# Designing a minibinder for a hemerythrin-like domain-containing protein

Target, from Nitrobacteraceae: MAKIIEALLQEHQNLEKLLSVLEHELELFDHNRRPDYEILQSIIAYFEDYPQRCHHPKEEMIFGKLRERDPAAAAAYGDVDDEHETEAQRLRGFAEAVNAVLSDQEILRESFHAAVHQFIDSQREHLRKEETLLFPAALRTLHAEDWGDIDARMSDRKDPLFDGDVAEKFHNLERSILRWEQEAEQARAG

Starting binder: MKKKYDVNIYPDRDGYFVDIRAESLEEARKVKEKIRRLARENGLKFYVHLVDPDEDPPSIQVFIE

In silico complex, binder last:
């Protein structure tokens, strides 16, 4: 399997950890408990950073190579760049809902829930579509020189949350991930 | 005479979840503002007001810490 596909799959697992934390916070909200809005802000800040700067460009380059090699397969998939713009719009809607709450603006309970839920669902569907459609099509279609070209152009940029040296603004989010992973392990063992 | 509103306070994390229910959202907002003032006078943060006009009775939910 191409080295960059392995990296992207690992990054998808990292994104899913964040979506799981967000889903737990939404479950608190659904049971009339206070979500940790600092955690929500940290998730937003993360999605505004590493995915847009590093993750998405890798996928867009893969899609560009697929379009060059097999325009019909690329057309059948859709357009990765349009999907990433849709993700940015969903992220913006989520961020606006959190900002309204924190700026002491009244927001309908249902509107807040919808903004968060739609972001989670949109992100998960996007990851699934890439894993089941884009990556397999690229692996079948791209040649060794295409993968070499992608590898040569892609530099390893440090992930501020998942690459060991966690940025200060993400320390609380890191603890939340570890807490929910520990609770998930306890539930399976019990 | 029946109360015009009901306030339920629950411990939550490092603070309190406060559920305000009243015959109308306008009455719930009046109660919210009284609670906001009391929180400020006691050095507590007051934030998050989620509005549910479709509950019976209508509600506003706030957090204090």
């Amino acid at each position: 399997m191409a080295k960059i596909i392995e990296a992207l799959l690992q990054e998808h697992q990292n994104l899913e950890k964040l979506l799981s934390v967000l889903e737990h916070e939404l479950e608190l909200f659904d049971h009339n408990r206070r979500p940790d809005y600092e955690i929500l802000q940290s998730i937003i800040a993360y999605f505004e950073d590493y995915p847009q700067r590093c993750h998405h460009p890798k996928e867009e380059m893969i899609f560009g190579k697929l379009r060059e090699r097999d325009p019909a397969a690329a057309a059948a998939y859709g357009d990765v760049d349009d999907e990433h713009e849709t993700e940015a719009q969903r992220l913006r809607g989520f961020a606006e809902a959190v900002n309204a709450v924190l700026s002491d603006q009244e927001i309908l309970r249902e509107s807040f829930h919808a903004a968060v839920h739609q972001f989670i669902d949109s992100q998960r569907e996007h990851l699934r579509k890439e894993e089941t459609l884009l990556f397999p099509a690229a692996l079948r279609t791209l040649h060794a020189e295409d993968w070499g070209d992608i590898d040569a152009r892609m530099s390893d940029r440090k992930d501020p949350l998942f690459d060991g040296d966690v940025a200060e603004k993400f320390h609380n989010l890191e603890r939340s991930i570890l807490r929910w992973e520990q609770e998930a392990e306890q539930a399976r063992a019990g | 005479m029946k109360k015009k509103y009901d306030v339920n306070i629950y411990p939550d994390r490092d603070g309190y979840f406060v559920d305000i229910r009243a015959e109308s959202l306008e009455e719930a907002r009046k109660v919210k503002e009284k609670i906001r003032r009391l929180a400020r006078e006691n050095g507590l943060k007051f934030y998050v007001h989620l509005v549910d006009p479709d509950e019976d009775p209508p509600s506003i939910q706030v957090f204090i810490e």

All structures and outcomes here are computed predictions, and none has been checked by experiment.

## Round 1

Q: With Val51 to Leu, Asp52 to Gly, Gln61 to Arg and Glu65 to Val, would the binder hold the target more firmly?

A: No, less firmly, by prediction, so the starting binder remains the template, the best design so far. Its Val51, in strand 4, pairs backbones with target Ile107 and Arg109. Asp52 grazes that arginine, Gln61 hydrogen-bonds to it and to target Asn32, and Glu65 has no lasting contact. The variant cannot be placed reliably, and no single swap can be blamed.

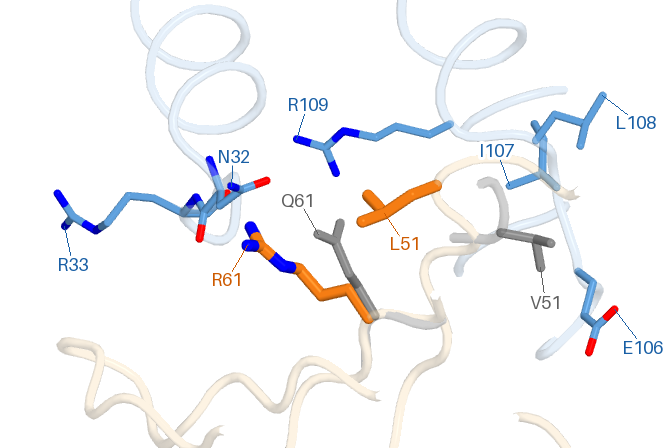
Val51 to Leu and Gln61 to Arg, overlaid on the earlier pose near target Asn32, Ile107 and Arg109, with old side chains gray, new ones orange and target residues blue. These views use one predicted model apiece and draw its polar contacts as dashes; only those that persist from model to model count as bonds in the text.

## Round 2

Q: Does the Leu50 to Gln variant lose affinity for the target?

A: Yes, predicted affinity is lost, and the template stays. Binder Leu50, in strand 4, rests against target Phe29 and Arg109. With glutamine, the binding position becomes uncertain. A polar amide is probably a poor partner for the oily phenylalanine ring.

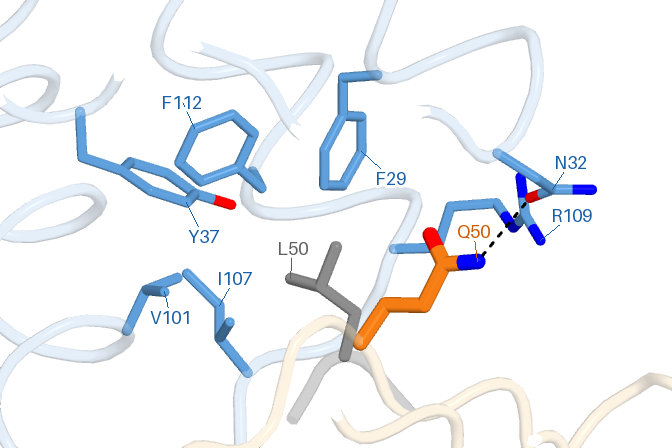
Leu50 to Gln, with target Phe29, Val101 and Arg109.

## Round 3

Q: Val48 to Glu: keep or toss, binding-wise?

A: Keep; predicted binding improves, and this becomes the template. Binder Val48 sits in a loop against target Tyr37 and Val101. Glutamate preserves that packing, adds a backbone hydrogen bond with Val101 and forms a salt bridge with target Arg34. It likely suits the spot because its carbon stem can touch nonpolar neighbors while its acidic tip reaches a positive charge.

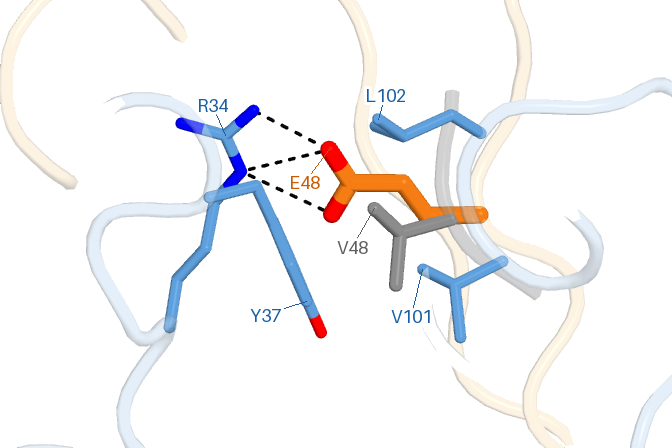
Val48 to Glu, with target Arg34, Tyr37 and Val101.

## Round 4

Q: How would you describe the impact of Leu50 to Asp on binding?

A: Strongly negative, the prediction says, so the swap is dropped. The template's leucine lies against target Phe29, while the aspartate variant has no dependable placement. Burying a charge beside that ring is probably even costlier than burying glutamine's neutral amide.

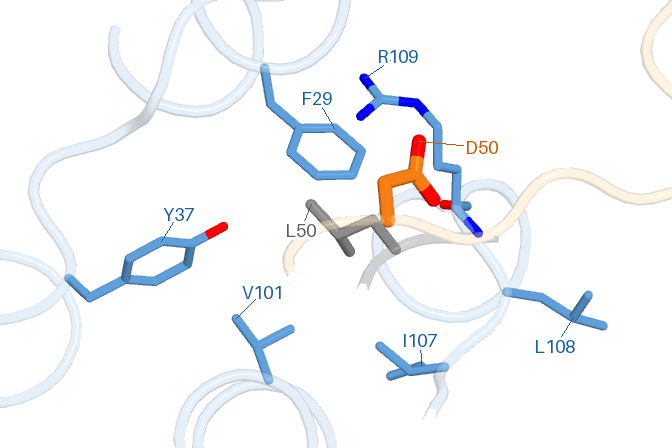
Leu50 to Asp, overlaid on the earlier pose near target Phe29, Val101 and Arg109.

## Round 5

Q: Would Asp12 to Gly, Lys32 to Glu, Asp52 to Asn and Phe63 to Ile together give a firmer hold?

A: No, a far weaker one is predicted, and the template stands. Binder Asp12 and Phe63 both lean on target Arg34, Asp52 touches target Arg109, and Lys32, in the helix, pairs with target Glu106. No convincing complex emerges for the variant. Turning that lysine into an acid could replace attraction with repulsion, but its effect is not isolated.

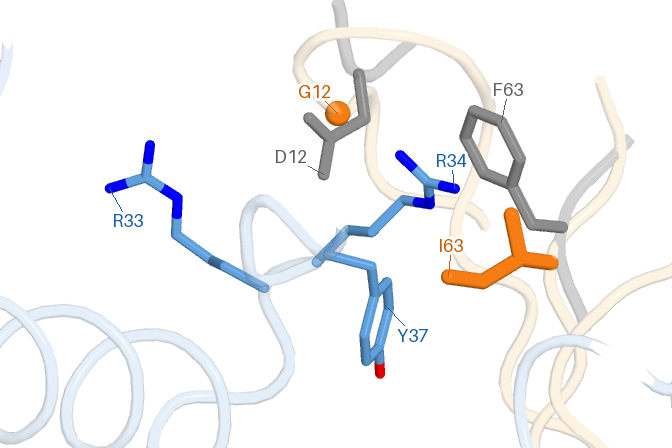
Phe63 to Ile and Asp12 to Gly, with target Arg33, Arg34 and Tyr37.

## Round 6

Q: Does Arg13 to Tyr cost the binder affinity?

A: Yes, modelled affinity falls, so arginine stays. This binder loop residue hydrogen-bonds to the backbone of target Arg34 and Pro35 and touches Asp36. Tyrosine makes no lasting target contact. The missing bonds need not be the cause, as a bulky, rigid ring may simply suit this loop poorly.

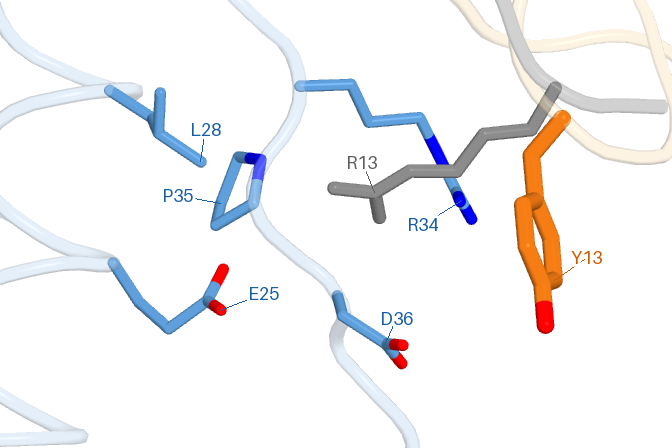
Arg13 to Tyr, with target Arg34, Pro35 and Asp36.

## Round 7

Q: Tyr10 to Arg: keep or toss?

A: Keep; computed binding improves, giving a new template. Binder Tyr10, in strand 1, has no steady partner. Arginine reaches target Asn32, packing against it and hydrogen-bonding to its backbone, so a long, flexible hydrogen-bond donor seems useful here. Nearby contacts shift too: binder Asp12 gains a salt bridge with target Arg33, while binder Phe17 and Gln61 let go of Asn32.

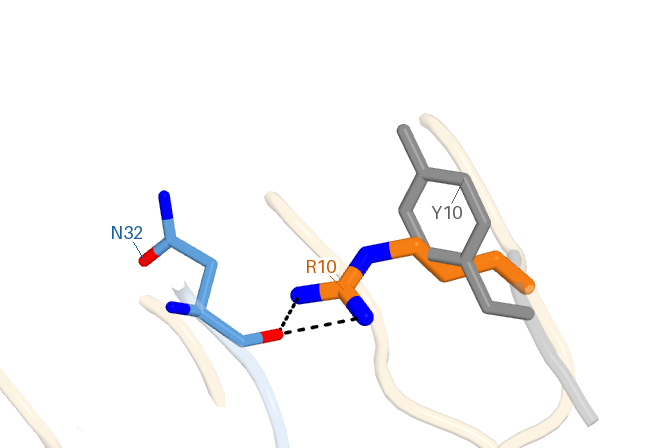
Tyr10 to Arg, with target Asn32.

## Round 8

Q: What impact do Arg40 to Lys, His49 to Tyr, Val51 to Ile and Gln61 to Leu have on binding?

A: A large negative one is predicted, and none is kept. In the template, Arg40 and His49 bond to target Asp104, Val51 pairs backbones with target Ile107 and Arg109, and Gln61 hydrogen-bonds to Arg109. The variant's placement is unreliable. Leucine cannot make glutamine's side-chain bond, but any of these swaps could contribute.

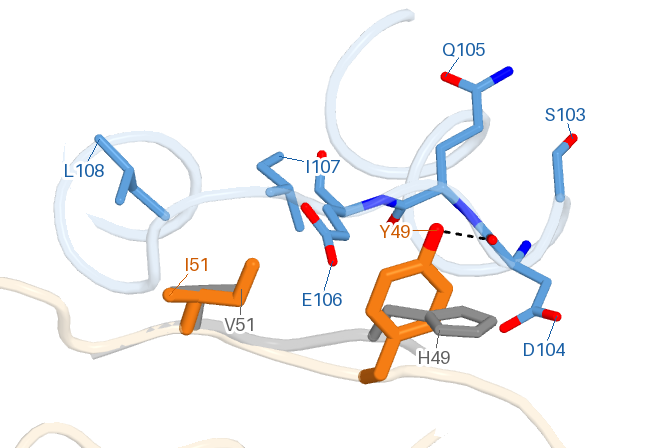
His49 to Tyr and Val51 to Ile, with target residues Ser103 through Leu108.

## Round 9

Q: With His49 to Phe alone, would the binder hold on more firmly?

A: No, less firmly in the prediction, so the template is unchanged. Binder His49, in the loop before strand 4, lies along target Asp104, Gln105 and Glu106. Phenylalanine retains that packing and the backbone bond to target Ile107, but its nonpolar ring loses the hydrogen bond to Asp104. That plausibly explains the drop on this template.

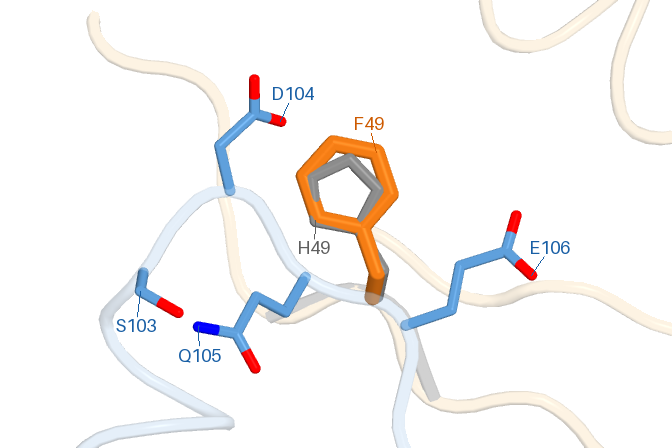
His49 to Phe, with target Asp104, Gln105 and Glu106.

## Round 10

Q: Does the variant with Asp12 to Glu, Tyr47 to Arg, Asp54 to His and Glu65 to Ala lose affinity?

A: No, it gains predicted affinity and becomes the template. The longer Glu12 keeps the salt bridge with target Arg33, packs against Arg33 and Arg34, and bonds to the Arg34 backbone. Binder His54 hydrogen-bonds to target Glu110, where aspartate had no steady contact and offered a like charge. Binder Arg47 and Ala65 have no lasting partners. Glu12 and His54 are plausible contributors, though neither is tested alone.

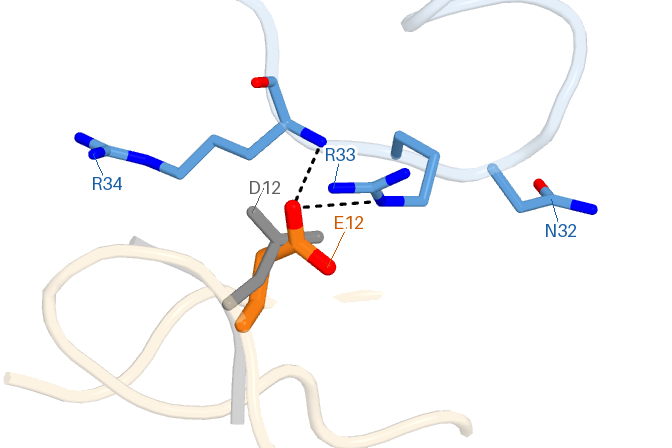
Asp12 to Glu, with target Asn32, Arg33 and Arg34.

## Round 11

Q: Leu50 to Ile: keep or toss, binding-wise?

A: Either; predicted binding is about the same, so the template retains leucine. Isoleucine covers target Phe29 and Arg109 as before and also touches Val101. Set beside glutamine and aspartate, this suggests that nonpolar character matters more here than exact branching.

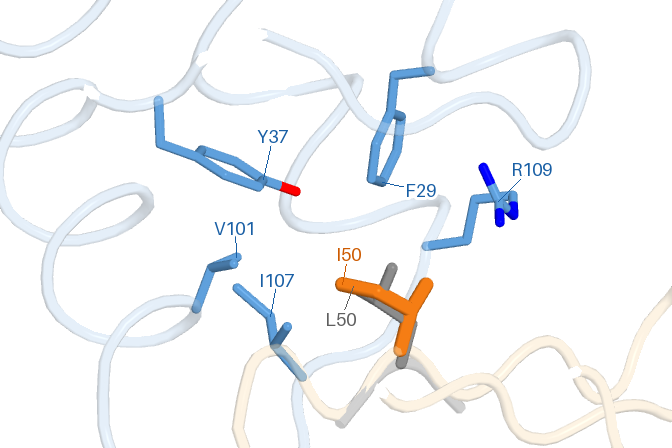
Leu50 to Ile, with target Phe29, Val101 and Arg109.

## Round 12

Q: How would you describe the combined impact of Lys45 to Arg, Phe46 to Ala, His49 to Phe and Leu50 to Ile?

A: Positive, by prediction, and all four enter the template. In strand 3, Arg45 forms a salt bridge with target Asp104 that lysine did not, while position 46 still only grazes that residue. Binder Phe49 and Ile50 keep their predecessors' packing, but His49's hydrogen bond and binder Arg36's salt bridge to Asp104 disappear.

Alone, His49 to Phe lowered predicted binding and Leu50 to Ile made little difference. Arg45 may compensate by giving Asp104 a new partner, though this round cannot prove it.

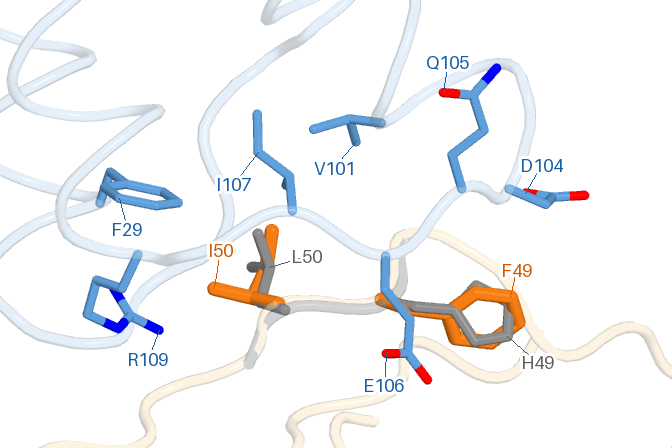
His49 to Phe and Leu50 to Ile, with target Phe29, Asp104, Glu106 and Arg109.

## Round 13

Q: Would Glu48 to Lys give the binder a firmer hold?

A: No, the predicted hold is far weaker, and glutamate stays. Lysine still packs on target Tyr37 and Val101, but it puts a positive charge beside target Arg34, where there was a salt bridge. With valine, glutamate and lysine all making that packing, charge is the likeliest difference: negative is favored over neutral, and positive fares badly.

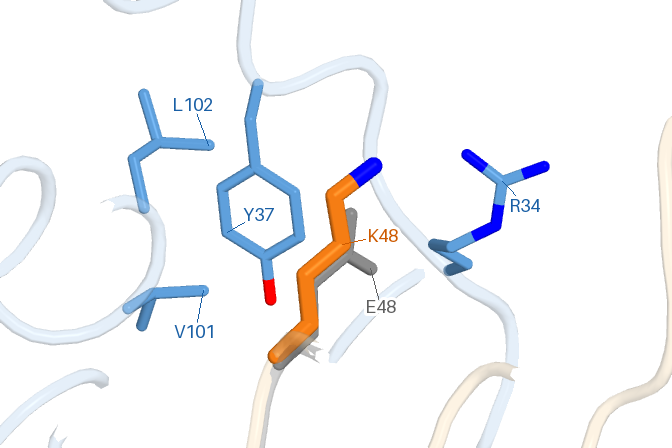
Glu48 to Lys, with target Arg34, Tyr37 and Val101.

## Round 14

Q: Does the Arg13 to Gln variant lose affinity?

A: No, predicted affinity is preserved, and the template stays. Glutamine only brushes target Arg34, giving up arginine's hydrogen bonds to Arg34 and Pro35 and its packing on Asp36. It also removes a positive charge near Arg34, so loss and relief may cancel.

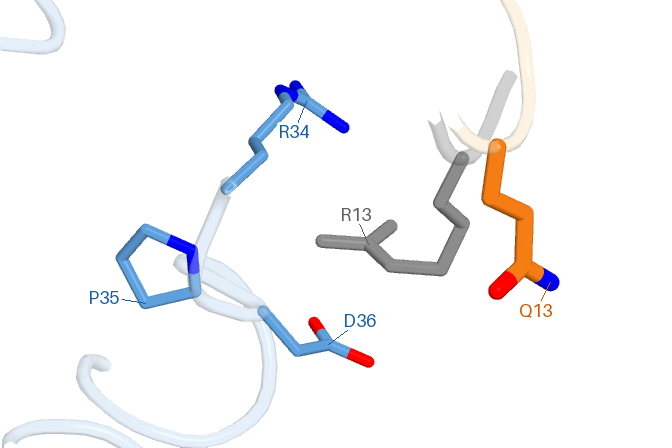
Arg13 to Gln, with target Arg34, Pro35 and Asp36.

## Round 15

Q: Arg13 to Met: keep or toss?

A: Either; modelled binding hardly changes, and arginine remains. Methionine likewise just grazes target Arg34, so arginine's bonds appear dispensable. This position may prefer flexible side chains to tyrosine's ring, although tyrosine was tried on an earlier template.

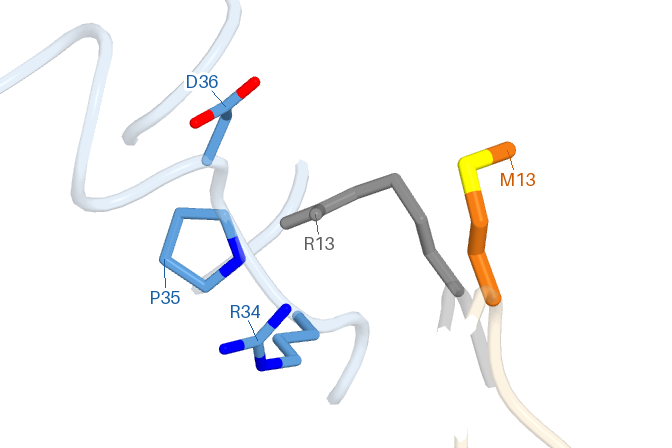
Arg13 to Met, with target Arg34, Pro35 and Asp36.

## Round 16

Q: What is the impact of Phe49 to Leu on binding?

A: Negative, in the prediction, so phenylalanine stays. Leucine still touches target Asp104 and Glu106, adds Gln105 and keeps the backbone bond to Ile107. Those contacts do not explain the decline. A flat ring, whether histidine's or phenylalanine's, may lie better along this target loop.

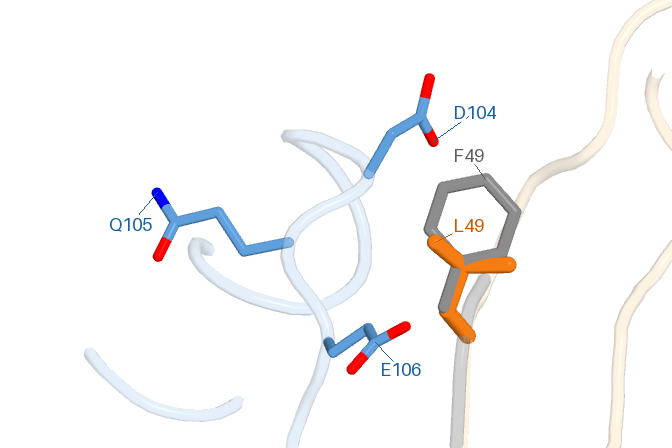
Phe49 to Leu, with target Asp104, Gln105 and Glu106.

## Round 17

Q: With Phe63 to Tyr, would the binder hold on more firmly?

A: No, about as firmly as before, by prediction, and the template stands. Either ring, in binder strand 5, lies against target Arg34, as aromatic rings often do with arginine. The added hydroxyl finds no bonding partner on the target, so the ring probably does the work.

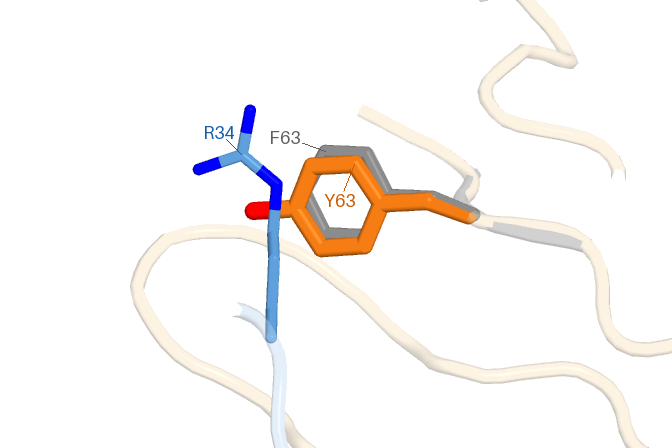
Phe63 to Tyr, with target Arg34.

## Round 18

Q: Does Arg47 to Gln cost affinity?

A: No, computed affinity is about the same, and arginine is retained. In binder strand 3, both residues make only glancing contact with target Asp104. With no salt bridge to lose, the charge seems to matter little.

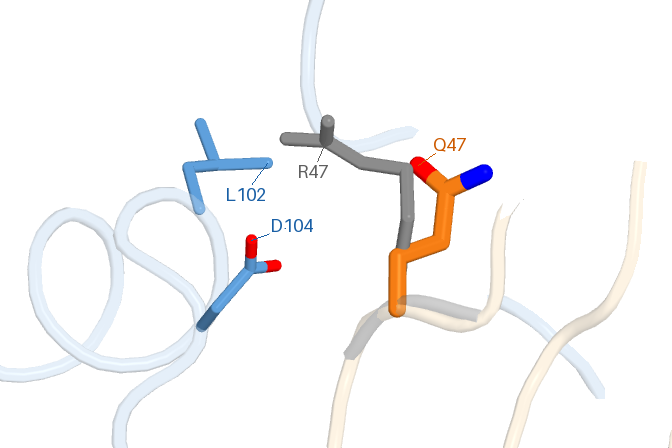
Arg47 to Gln, with target Leu102 and Asp104.

## The final design

The best design is the template from round 12, which carries the swaps of rounds 3, 7, 10 and 12. Its predicted binding is far better than the starting binder's, and its interface is modelled with confidence.

Final binder: MKKKYDVNIRPERDGYFVDIRAESLEEARKVKEKIRRLARENGLRAREFIVDPHEDPPSIQVFIA

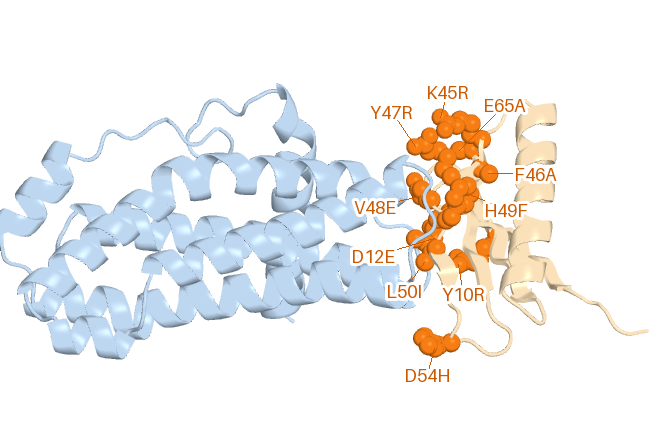
The whole final complex, with the target pale blue, the binder pale orange and side chains that differ from the start as orange spheres.

## What this target wants

The predictions favor a binder whose residues 49 and 51 pair backbones with the target's Ile107 to Arg109 stretch. Position 50 needs a nonpolar side chain, leucine or isoleucine, against target Phe29. Position 48 does best with glutamate, touching target Tyr37 and Val101 while pairing with Arg34. At 49 a ring seems preferred, with phenylalanine succeeding only in a combination that includes Arg45.

Around this core, the favored design matches the target's charges. Binder Glu12 meets target Arg33, Arg45 meets Asp104, and Arg29 and Lys32 meet Glu106. Binder Arg10, His54 and Gln61 hydrogen-bond to target Asn32, Glu110 and Arg109 respectively, and an aromatic ring at 63 covers Arg34. Among these, only Arg10 has a gain shown by a single swap. Binder positions 13 and 47 allow some variety.

The predictions argue against glutamine or aspartate at binder position 50, a positive charge at 48, leucine at 49 and tyrosine at 13.